# An antibody Fv against a halobacterial ABM domain-containing protein

The target was an ABM domain-containing protein from Halobacteria: MADIVLTRQKVSDGKVPRLKEWMSEIQNREDEAIETLKGGMHAETAFLEHTEDGDFLVYYMKADDIEQAYKAFEDSPHEIDKEHKAVMRDVLETGENVGDFELLYHLSNPEQR

The starting Fv, numbered sequentially along each chain, was: VH: QVQLQESGPGLVKPSETLSLTCTVSGFSLFFRSWHWVRQAPGKGLEWLGVIGQFGIESYNTPFTSRLTISVDTSKNQFSLKLSSVTAADTAVYYCARRLKGAFVHWGQGTLVTVSS VL: EIVLTQSPDFQSVTPKEKVTITCRASQSVSKYLHWYQQKPDQSPKLLIKHASTLQSGIPSRFSGSGSGTDFTLTINSLEAEDAATYYCQQNWKKPVTFGQGTKLEIK

Co-folded model of the target and the binder:
């Protein structure tokens, strides 16, 4: 059964432009980014949330085993993952998940993937 | 119930590396942030740093050259290493979990004395 | 770095009195200011988060107010068990910082 998670991390003041630049770079390097997903990540989607309390990076992730996928990312030999970590250290306040989400349900249309 | 427990040597020699482990029970380390805070005898609380999502660490400025925080997910533990210690590093060390900005869960604390 | 300055540093108080502790931030922290109680040889305990939200299990005699730079923790009718050191903490900007503490003792 797949794991579904949603996380929320605060973006440092003045760092939204750098974050957007990096996310665009990931899209320009799609072949390389997709290769990092083959370790069991079904989907990864990032959102930027604008609020009166600041801006937040919100991730939706779906994986067969999300803990294993995170360990693979932590130990990743891929340059794009190393670059991602470096950018996240630069643009996030602390990198901590400040979200408090409870999954209620997840539906997938078996005829569309 | 989330429980945090610090462990490690209570006595460390000057110039050596202070090494502590926080064991987390009742909760997975993933998707949370794990902090170290210390308190010198008779003094206030001082935030040392955090390891957050994806193994991304952030340190308080005075400690950036000496402090390493890491995670061992197979043991559900996170660790602190503080190199080149002096008597000024004598303190009670707490591991803690922050939720929505506030430190909701604390370990009981462990005293580390730096002495020759 | 945001400096939090508490007042007073120390206060000797009589049971049943109203006690007020202030925390002033060197720059605005909006409502991202939290209060902790620490008794001797114990870990800090969260009392109030986001300036005014009382934590579950904390007696209603505790309350908090303020936003921006000026915050107040109030104990409406002090009890002997409230003798402790109290800390404010902000998480608006890195690094996370604490106030220097306010020690309350019972007369």
């Amino acid at each position: 059964m797949a794991d579904i998670v949603l996380t929320r991390q605060k973006v440092s003041d003045g760092k939204v432009p750098r974050l957007k630049e990096w996310m665009s770079e990931i899209q320009n390097r799609e072949d390389e980014a997709i290769e990092t997903l083959k370790g069991g990540m079904h989907a990864e989607t990032a959102f930027l949330e604008h609020t009166e309390d600041g801006d937040f990076l919100v991730y939706y992730m779906k994986a067969d085993d999300i803990e294993q996928a995170y360990k693979a990312f932590e130990d990743s030999p891929h340059e794009i993952d190393k670059e991602h970590k470096a950018v996240m250290r630069d643009v996030l306040e602390t990198g901590e998940n400040v979200g408090d989400f409870e999954l209620l349900y997840h539906l997938s249309n078996p005829e569309q993937r | 119930q989330v429980q945090l427990q610090e462990s490690g040597p209570g006595l460390v020699k000057p110039s050596e590396t202070l090494s502590l482990t926080c064991t987390v029970s009742g909760f997975s380390l993933f998707f949370r942030s794990w902090h170290w805070v210390r308190q010198a005898p008779g003094k206030g609380l001082e935030w040392l740093g955090v390891i957050g999502q994806f193994g991304i660490e952030s340190y308080n400025t005075p400690f950036t050259s000496r402090l390493t925080i890491s995670v061992d997910t197979s043991k559900n533990q996170f660790s602190l290493k503080l190199s080149s210690v002096t008597a000024a590093d004598t303190a009670v060390y707490y591991c803690a979990r922050r939720l929505k900005g506030a430190f909701v869960h604390w370990g009981q604390g462990t005293l580390v004395t730096v002495s020759s | 770095e945001i400096v939090l300055t508490q007042s007073p540093d120390f206060q000797s108080v009589t049971p049943k009195e109203k006690v007020t502790i202030t925390c002033r931030a060197s720059q605005s922290v909006s409502k991202y200011l939290h209060w902790y109680q620490q008794k001797p040889d114990q870990s800090p305990k969260l009392l109030i988060k986001h300036a005014s939200t009382l934590q579950s299990g904390i007696p209603s005699r505790f309350s908090g107010s303020g936003s921006g730079t000026d915050f107040t923790l109030t104990i409406n009718s002090l009890e002997a068990e409230d003798a402790a050191t109290y800390y404010c903490q902000q998480n608006w900007k890195k690094p996370v910082t604490f106030g220097q503490g306010t020690k309350l003792e019972i007369k």

All structures and binding effects described here were predicted by computation, not measured in a laboratory.

## The first loop of each chain

The first design carried H:p.Phe31Gln/H:p.Ser58Ile (H: and L: mark the binder's heavy and light chains, and target residues have no prefix). On this prediction, the pair would make binding weaker. H:Phe31 had rested against Val5, Ile66 and Tyr70 and made a backbone hydrogen bond to Asn97, while H:Ser58 had touched Thr94. The edited Fv could not be placed reliably, so the cause remained unclear, and the starting sequence stayed as the baseline.

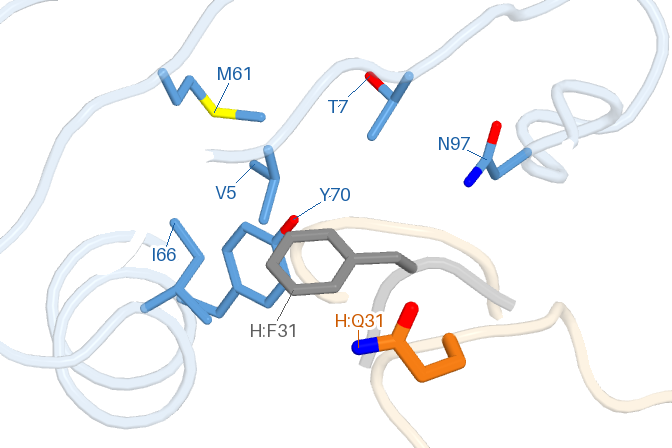
H:p.Phe31Gln is shown with Val5, Ile66, Tyr70 and Asn97, with the old side chain gray, the new one orange and target residues blue. The close-ups each come from a single predicted structure, whose polar contacts are dashed; a bond that most other predictions lack is treated as absent in the text.

Binding was next evaluated for H:p.Ser33Arg/L:p.Tyr32Arg, which was predicted to help. Whereas H:Ser33 had lain against Glu96, the longer arginine hydrogen-bonded to the backbone of Gly99. L:Arg32 bonded to the backbone of Asp53, the tyrosine's former partner, but brought its positive charge close to Lys10. Nearby, H:Arg32 gained a salt bridge to Glu74, H:Phe30 moved from Glu67 onto Val5 and Ile66, and H:Phe31 left Ile66 and Tyr70. The new polar contacts may have outweighed the repulsion, although neither edit was tested alone. Both entered the baseline.

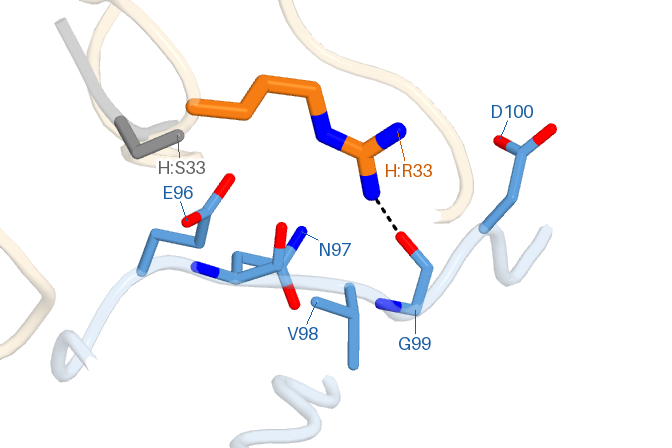
H:p.Ser33Arg is shown beside the target loop from Glu96 to Asp100.

## Along the loop from Glu93 to Asp100

With H:p.Arg33Ala/H:p.Gln53Ser/H:p.Arg98Glu, the modelled binder appeared to hold the target less tightly. H:Ala33 touched Glu96 but lacked the bond to Gly99. H:Ser53 still bonded to the Gly95 backbone but gave up the glutamine's contacts with Thr7, Gln9, Tyr70 and Asn97. In CDR-H3, H:Glu98 replaced a salt bridge to Glu96 with a close pair of negative charges. The whole pose shifted, making these effects hard to separate.

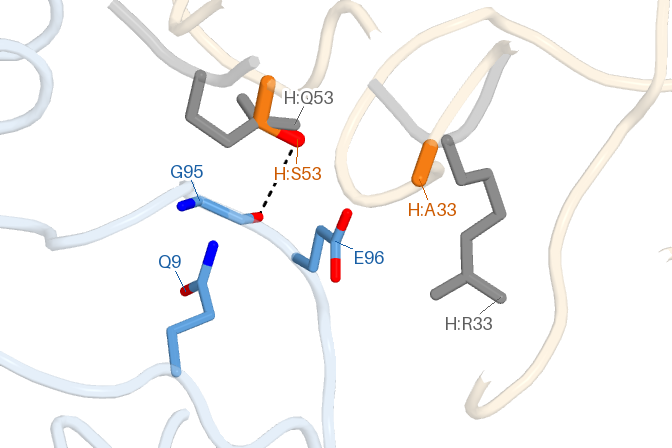
H:p.Gln53Ser/H:p.Arg33Ala is shown with Gln9, Gly95 and Glu96, with the old binder laid onto the new pose.

H:p.Gln53Ser/L:p.Lys94Arg was predicted to disfavor complex formation strongly, and no dependable pose emerged. L:Lys94 had only grazed Glu93 and Thr94, whereas H:Gln53 in CDR-H2 had hydrogen-bonded to both Tyr70 and Gly95. Shortening the well-connected glutamine was a plausible cause, though the arginine could have contributed.

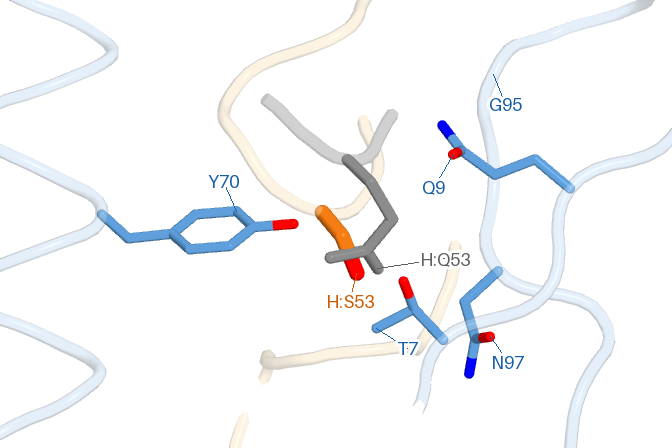
H:p.Gln53Ser is superimposed on the baseline pose among Thr7, Gln9, Tyr70, Gly95 and Asn97.

The binder was then changed by H:p.Ser28Asp/L:p.Lys94Glu, and the computed result was impaired binding. H:Ser28 had brushed the helical residue Glu67, and aspartate set a like charge beside it. L:Glu94 made fuller contact with Glu93 and Thr94 than the lysine had, and H:Glu57 gained a backbone hydrogen bond to Arg89. Adding carboxylates beside acidic target residues probably cost more than these contacts returned.

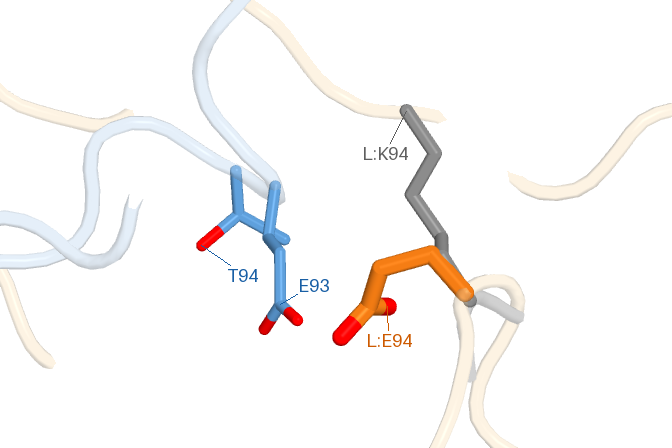
L:p.Lys94Glu is shown beside Glu93 and Thr94.

According to the prediction, H:p.Arg33Tyr/H:p.His35Val would make binding much weaker. These CDR-H1 side chains had held the same target loop through hydrogen bonds, H:Arg33 to the Gly99 backbone and H:His35 to Glu96. Valine has no polar side chain, and tyrosine lacks arginine's flexibility and charge. Both bonds may therefore have been lost, but the new complex was too uncertain to confirm this.

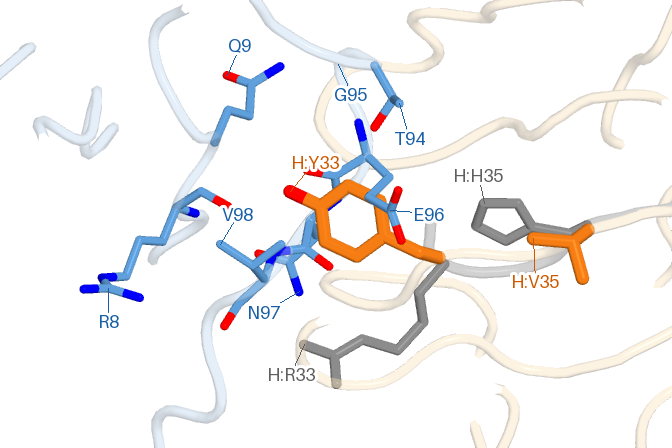
H:p.Arg33Tyr/H:p.His35Val is laid onto the baseline pose near Gln9 and the stretch from Thr94 to Val98.

Evaluation of H:p.Arg33Thr/L:p.Asn91Ser indicated severe harm to predicted binding and gave no trustworthy arrangement of the partners. L:Asn91 in CDR-L3 had made no lasting target contact. Suspicion thus fell mainly on H:Thr33, whose short, branched side chain was unlikely to reach Gly99.

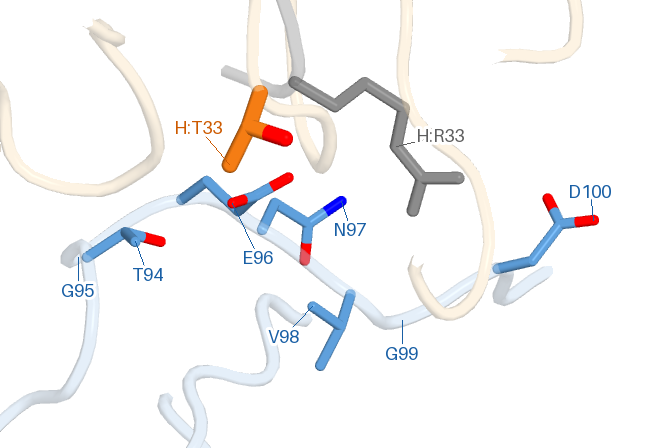
H:p.Arg33Thr is placed on the baseline pose along the loop from Thr94 to Asp100.

## The heavy-chain loops and the target helices

With H:p.Gln53Tyr/H:p.Ser58Asp/L:p.Asn91Ser, the Fv was expected to bind far less tightly. A rigid ring may have fitted poorly where H:Gln53 had lain among Thr7, Gln9 and Tyr70, and aspartate would have put a charge at the contact between H:Ser58 and Thr94. The light-chain edit removed no steady contact. Without a settled pose, the three effects could not be distinguished.

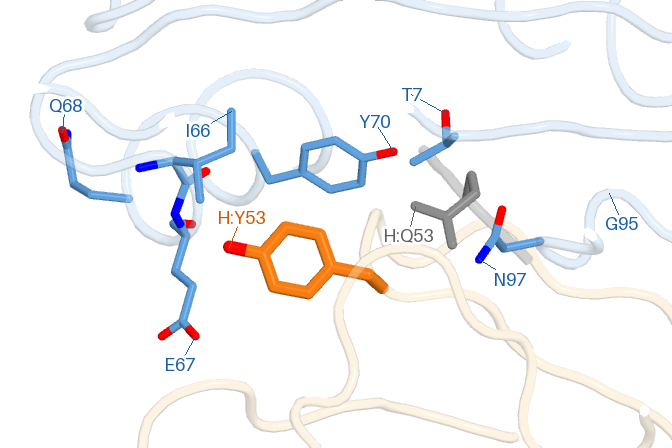
H:p.Gln53Tyr is overlaid on the baseline pose near Thr7, Ile66, Tyr70, Gly95 and Asn97.

H:p.His35Tyr/H:p.Gly55Val likely disfavored complex formation, by a large computed margin. H:His35 had hydrogen-bonded to Glu96, and the backbone of H:Gly55 to Glu74 in a helix. The larger ring could have disturbed the first bond, or the branched, nonpolar valine could have suited its polar surroundings poorly. The new contacts remained unresolved.

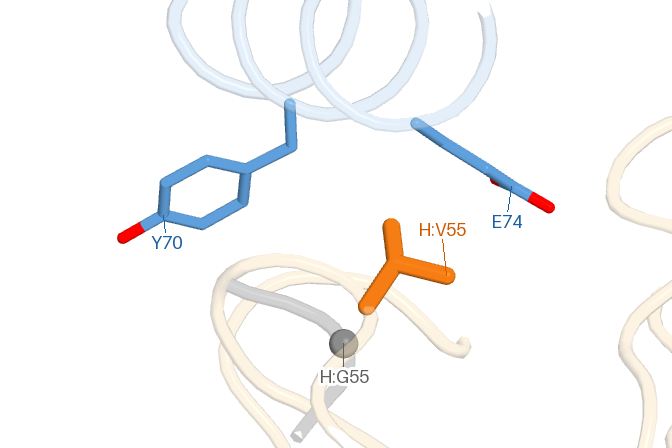
H:p.Gly55Val is shown with Tyr70 and Glu74.

The next design introduced H:p.Arg32Ala/H:p.Ile56Gln, and a large predicted impairment followed, with no credible placement of the Fv. H:Arg32 had paired with Glu74 through its charge and with Asn97 backbone to backbone, while H:Ile56 had nestled against Met88 and Arg89. Alanine could not keep the salt bridge, and polar glutamine was presumably a poorer partner for methionine.

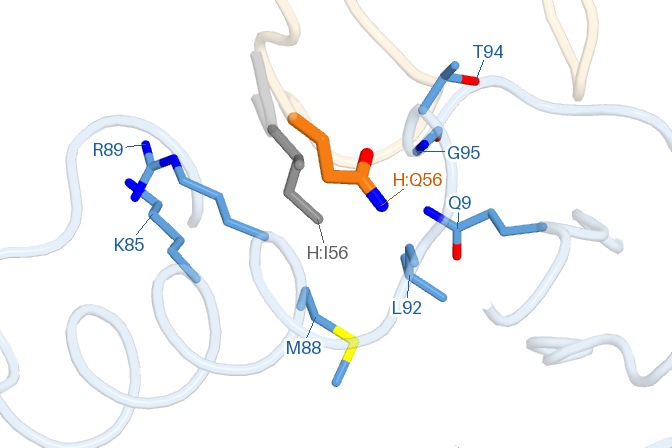
H:p.Ile56Gln is set on the baseline pose near Met88, Arg89, Leu92 and Thr94.

As modelled, H:p.Arg32Asn/H:p.Ile56Pro would weaken binding greatly, and its binding geometry was also uncertain. Asparagine removed the charge facing Glu74, while proline constrained the backbone and removed the branched side chain beside Met88 and Arg89. The last two designs were consistent with a preference for H:Ile56, although neither isolated it.

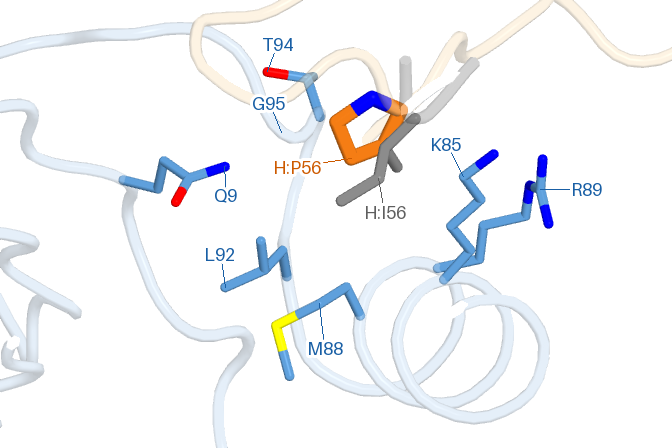
H:p.Ile56Pro is laid onto the baseline pose beside Lys85, Met88, Arg89 and Leu92.

Binding was assessed for H:p.Arg33Ala/H:p.Gln53Ser, which hurt it badly in the prediction and left the pose undefined. Both edits shortened long polar side chains, probably sacrificing the bond to Gly99 and the contacts around Gln9 and Tyr70. The same pair had fared less poorly when accompanied by H:p.Arg98Glu, a difference that the repulsion at Glu96 did not explain.

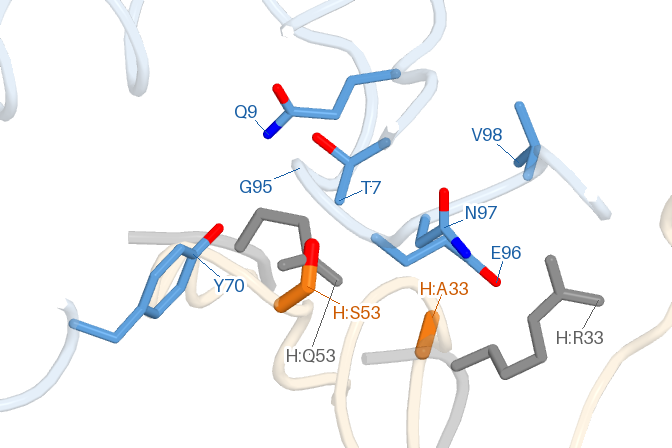
H:p.Gln53Ser/H:p.Arg33Ala is superimposed on the baseline pose with Thr7, Gln9, Tyr70 and Gly95 to Val98.

With H:p.Arg32Tyr/H:p.Gly52Ala, the binder appeared in the calculation to hold the target far more loosely. Tyrosine removed the charge that had paired with Glu74. H:Gly52 had skimmed Thr94, Gly95 and Glu96, where even an added methyl group might have crowded the target loop. No reliable structure tested either explanation, and the second design remained the baseline.

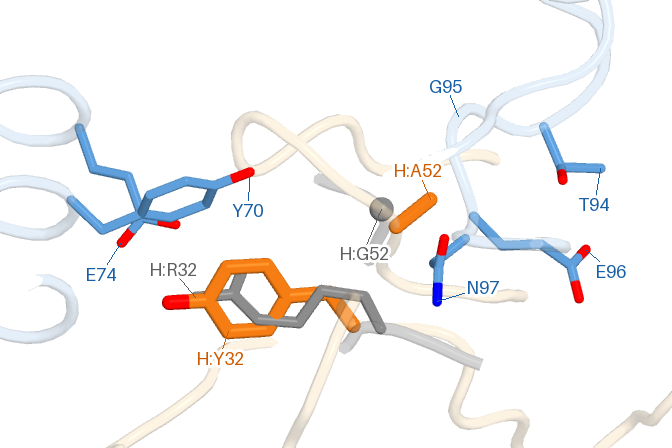
H:p.Arg32Tyr/H:p.Gly52Ala is overlaid on the baseline pose with Tyr70, Glu74 and Thr94 to Asn97.

## The light chain at Lys10 and Asp53

L:p.Arg32Lys/L:p.Asn91His was predicted to favor complex formation. L:Arg32 had bonded to the Asp53 backbone while sitting close to positively charged Lys10. Lysine instead lay against Asp53 and formed a salt bridge with it, without that close approach. L:His91, like the asparagine, made no persistent target contact. Better charge placement was the likelier explanation, though an indirect effect of histidine remained possible. Both edits were carried forward.

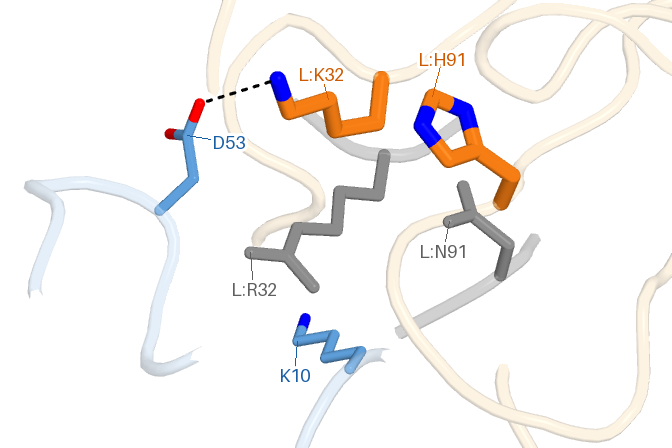
L:p.Arg32Lys/L:p.Asn91His is shown with Lys10 and Asp53.

## The heavy chain at Tyr70 and Lys85

The binder was changed by H:p.Phe31Glu/H:p.Arg32Tyr/H:p.Gly55Glu, and the predicted consequence was enhanced binding. H:Glu31 only grazed Asn97, whereas phenylalanine had rested on Val5, Thr7 and Asn97. H:Tyr32 exchanged the Glu74 salt bridge for packing against Tyr70 and kept the backbone bond to Asn97. H:Glu55 also left Glu74, forming a salt bridge with Lys85 and a backbone hydrogen bond to Arg89.

Around them, H:Phe30 moved from Val5 and Ile66 to Lys71, H:Arg33 added a bond to the Asn97 backbone, and H:Gln53 traded packing on Gln9 for a hydrogen bond. All three edits were kept. Because H:Tyr32 had also appeared in a much poorer design, its value could not be separated from that of its companions.

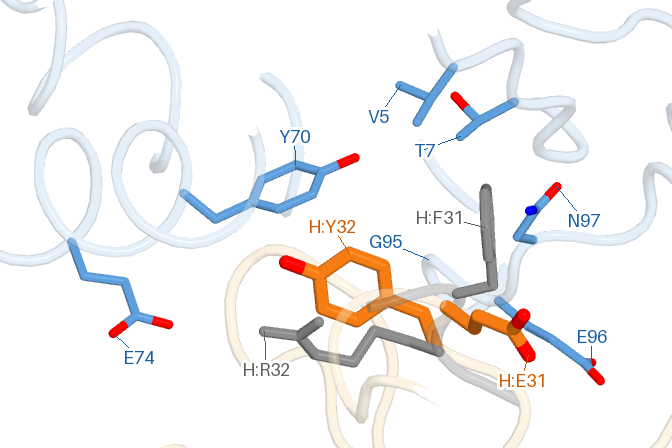
H:p.Arg32Tyr/H:p.Phe31Glu is shown with Val5, Thr7, Tyr70, Glu74 and Asn97.

## The interface as a whole

This last design was the best overall, with a confidently modelled interface and far better predicted binding than the start. It carried H:p.Phe31Glu/H:p.Arg32Tyr/H:p.Ser33Arg/H:p.Gly55Glu/L:p.Tyr32Lys/L:p.Asn91His.

Its sequence was: VH: QVQLQESGPGLVKPSETLSLTCTVSGFSLFEYRWHWVRQAPGKGLEWLGVIGQFEIESYNTPFTSRLTISVDTSKNQFSLKLSSVTAADTAVYYCARRLKGAFVHWGQGTLVTVSS VL: EIVLTQSPDFQSVTPKEKVTITCRASQSVSKKLHWYQQKPDQSPKLLIKHASTLQSGIPSRFSGSGSGTDFTLTINSLEAEDAATYYCQQHWKKPVTFGQGTKLEIK

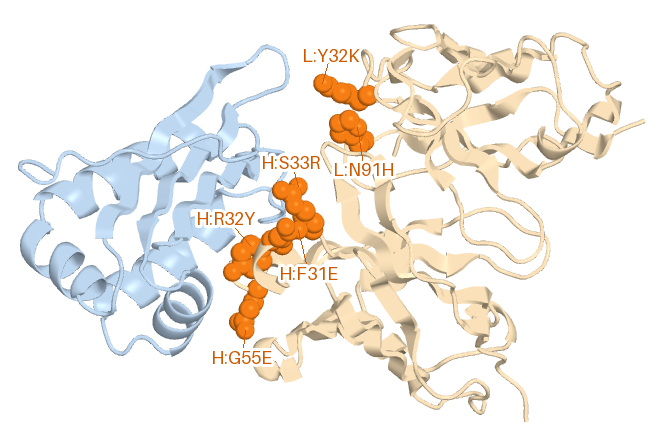
The final complex is shown with the target pale blue, the binder pale orange and the side chains that differ from the start as orange spheres.

The predictions favored a binder that held the loop from Gly95 to Asp100 through polar contacts. Long hydrogen-bonding side chains suited H:33 and H:53, where arginine reached the Asn97 and Gly99 backbone and glutamine linked Gly95 to Gln9. H:His35 and H:Arg98 met Glu96. Along the helices, the favored design placed aromatic H:Phe30 and H:Tyr32 against Tyr70, and hydrophobic H:Phe54 and H:Ile56 around Met88, Arg89 and Leu92, although neither phenylalanine was varied. Complementary charges completed the interface, with H:Glu55 at Lys85 and L:Lys32 at Asp53. Neither a ring at H:31 nor a salt bridge to Glu74 was indispensable.

The predictions disfavored designs with short or aromatic residues at H:33 or H:53, replacements for H:His35, H:Gly52 or H:Ile56, or added acids beside Glu67 and Glu93. Since every design combined edits, these preferences for individual positions remained inferences.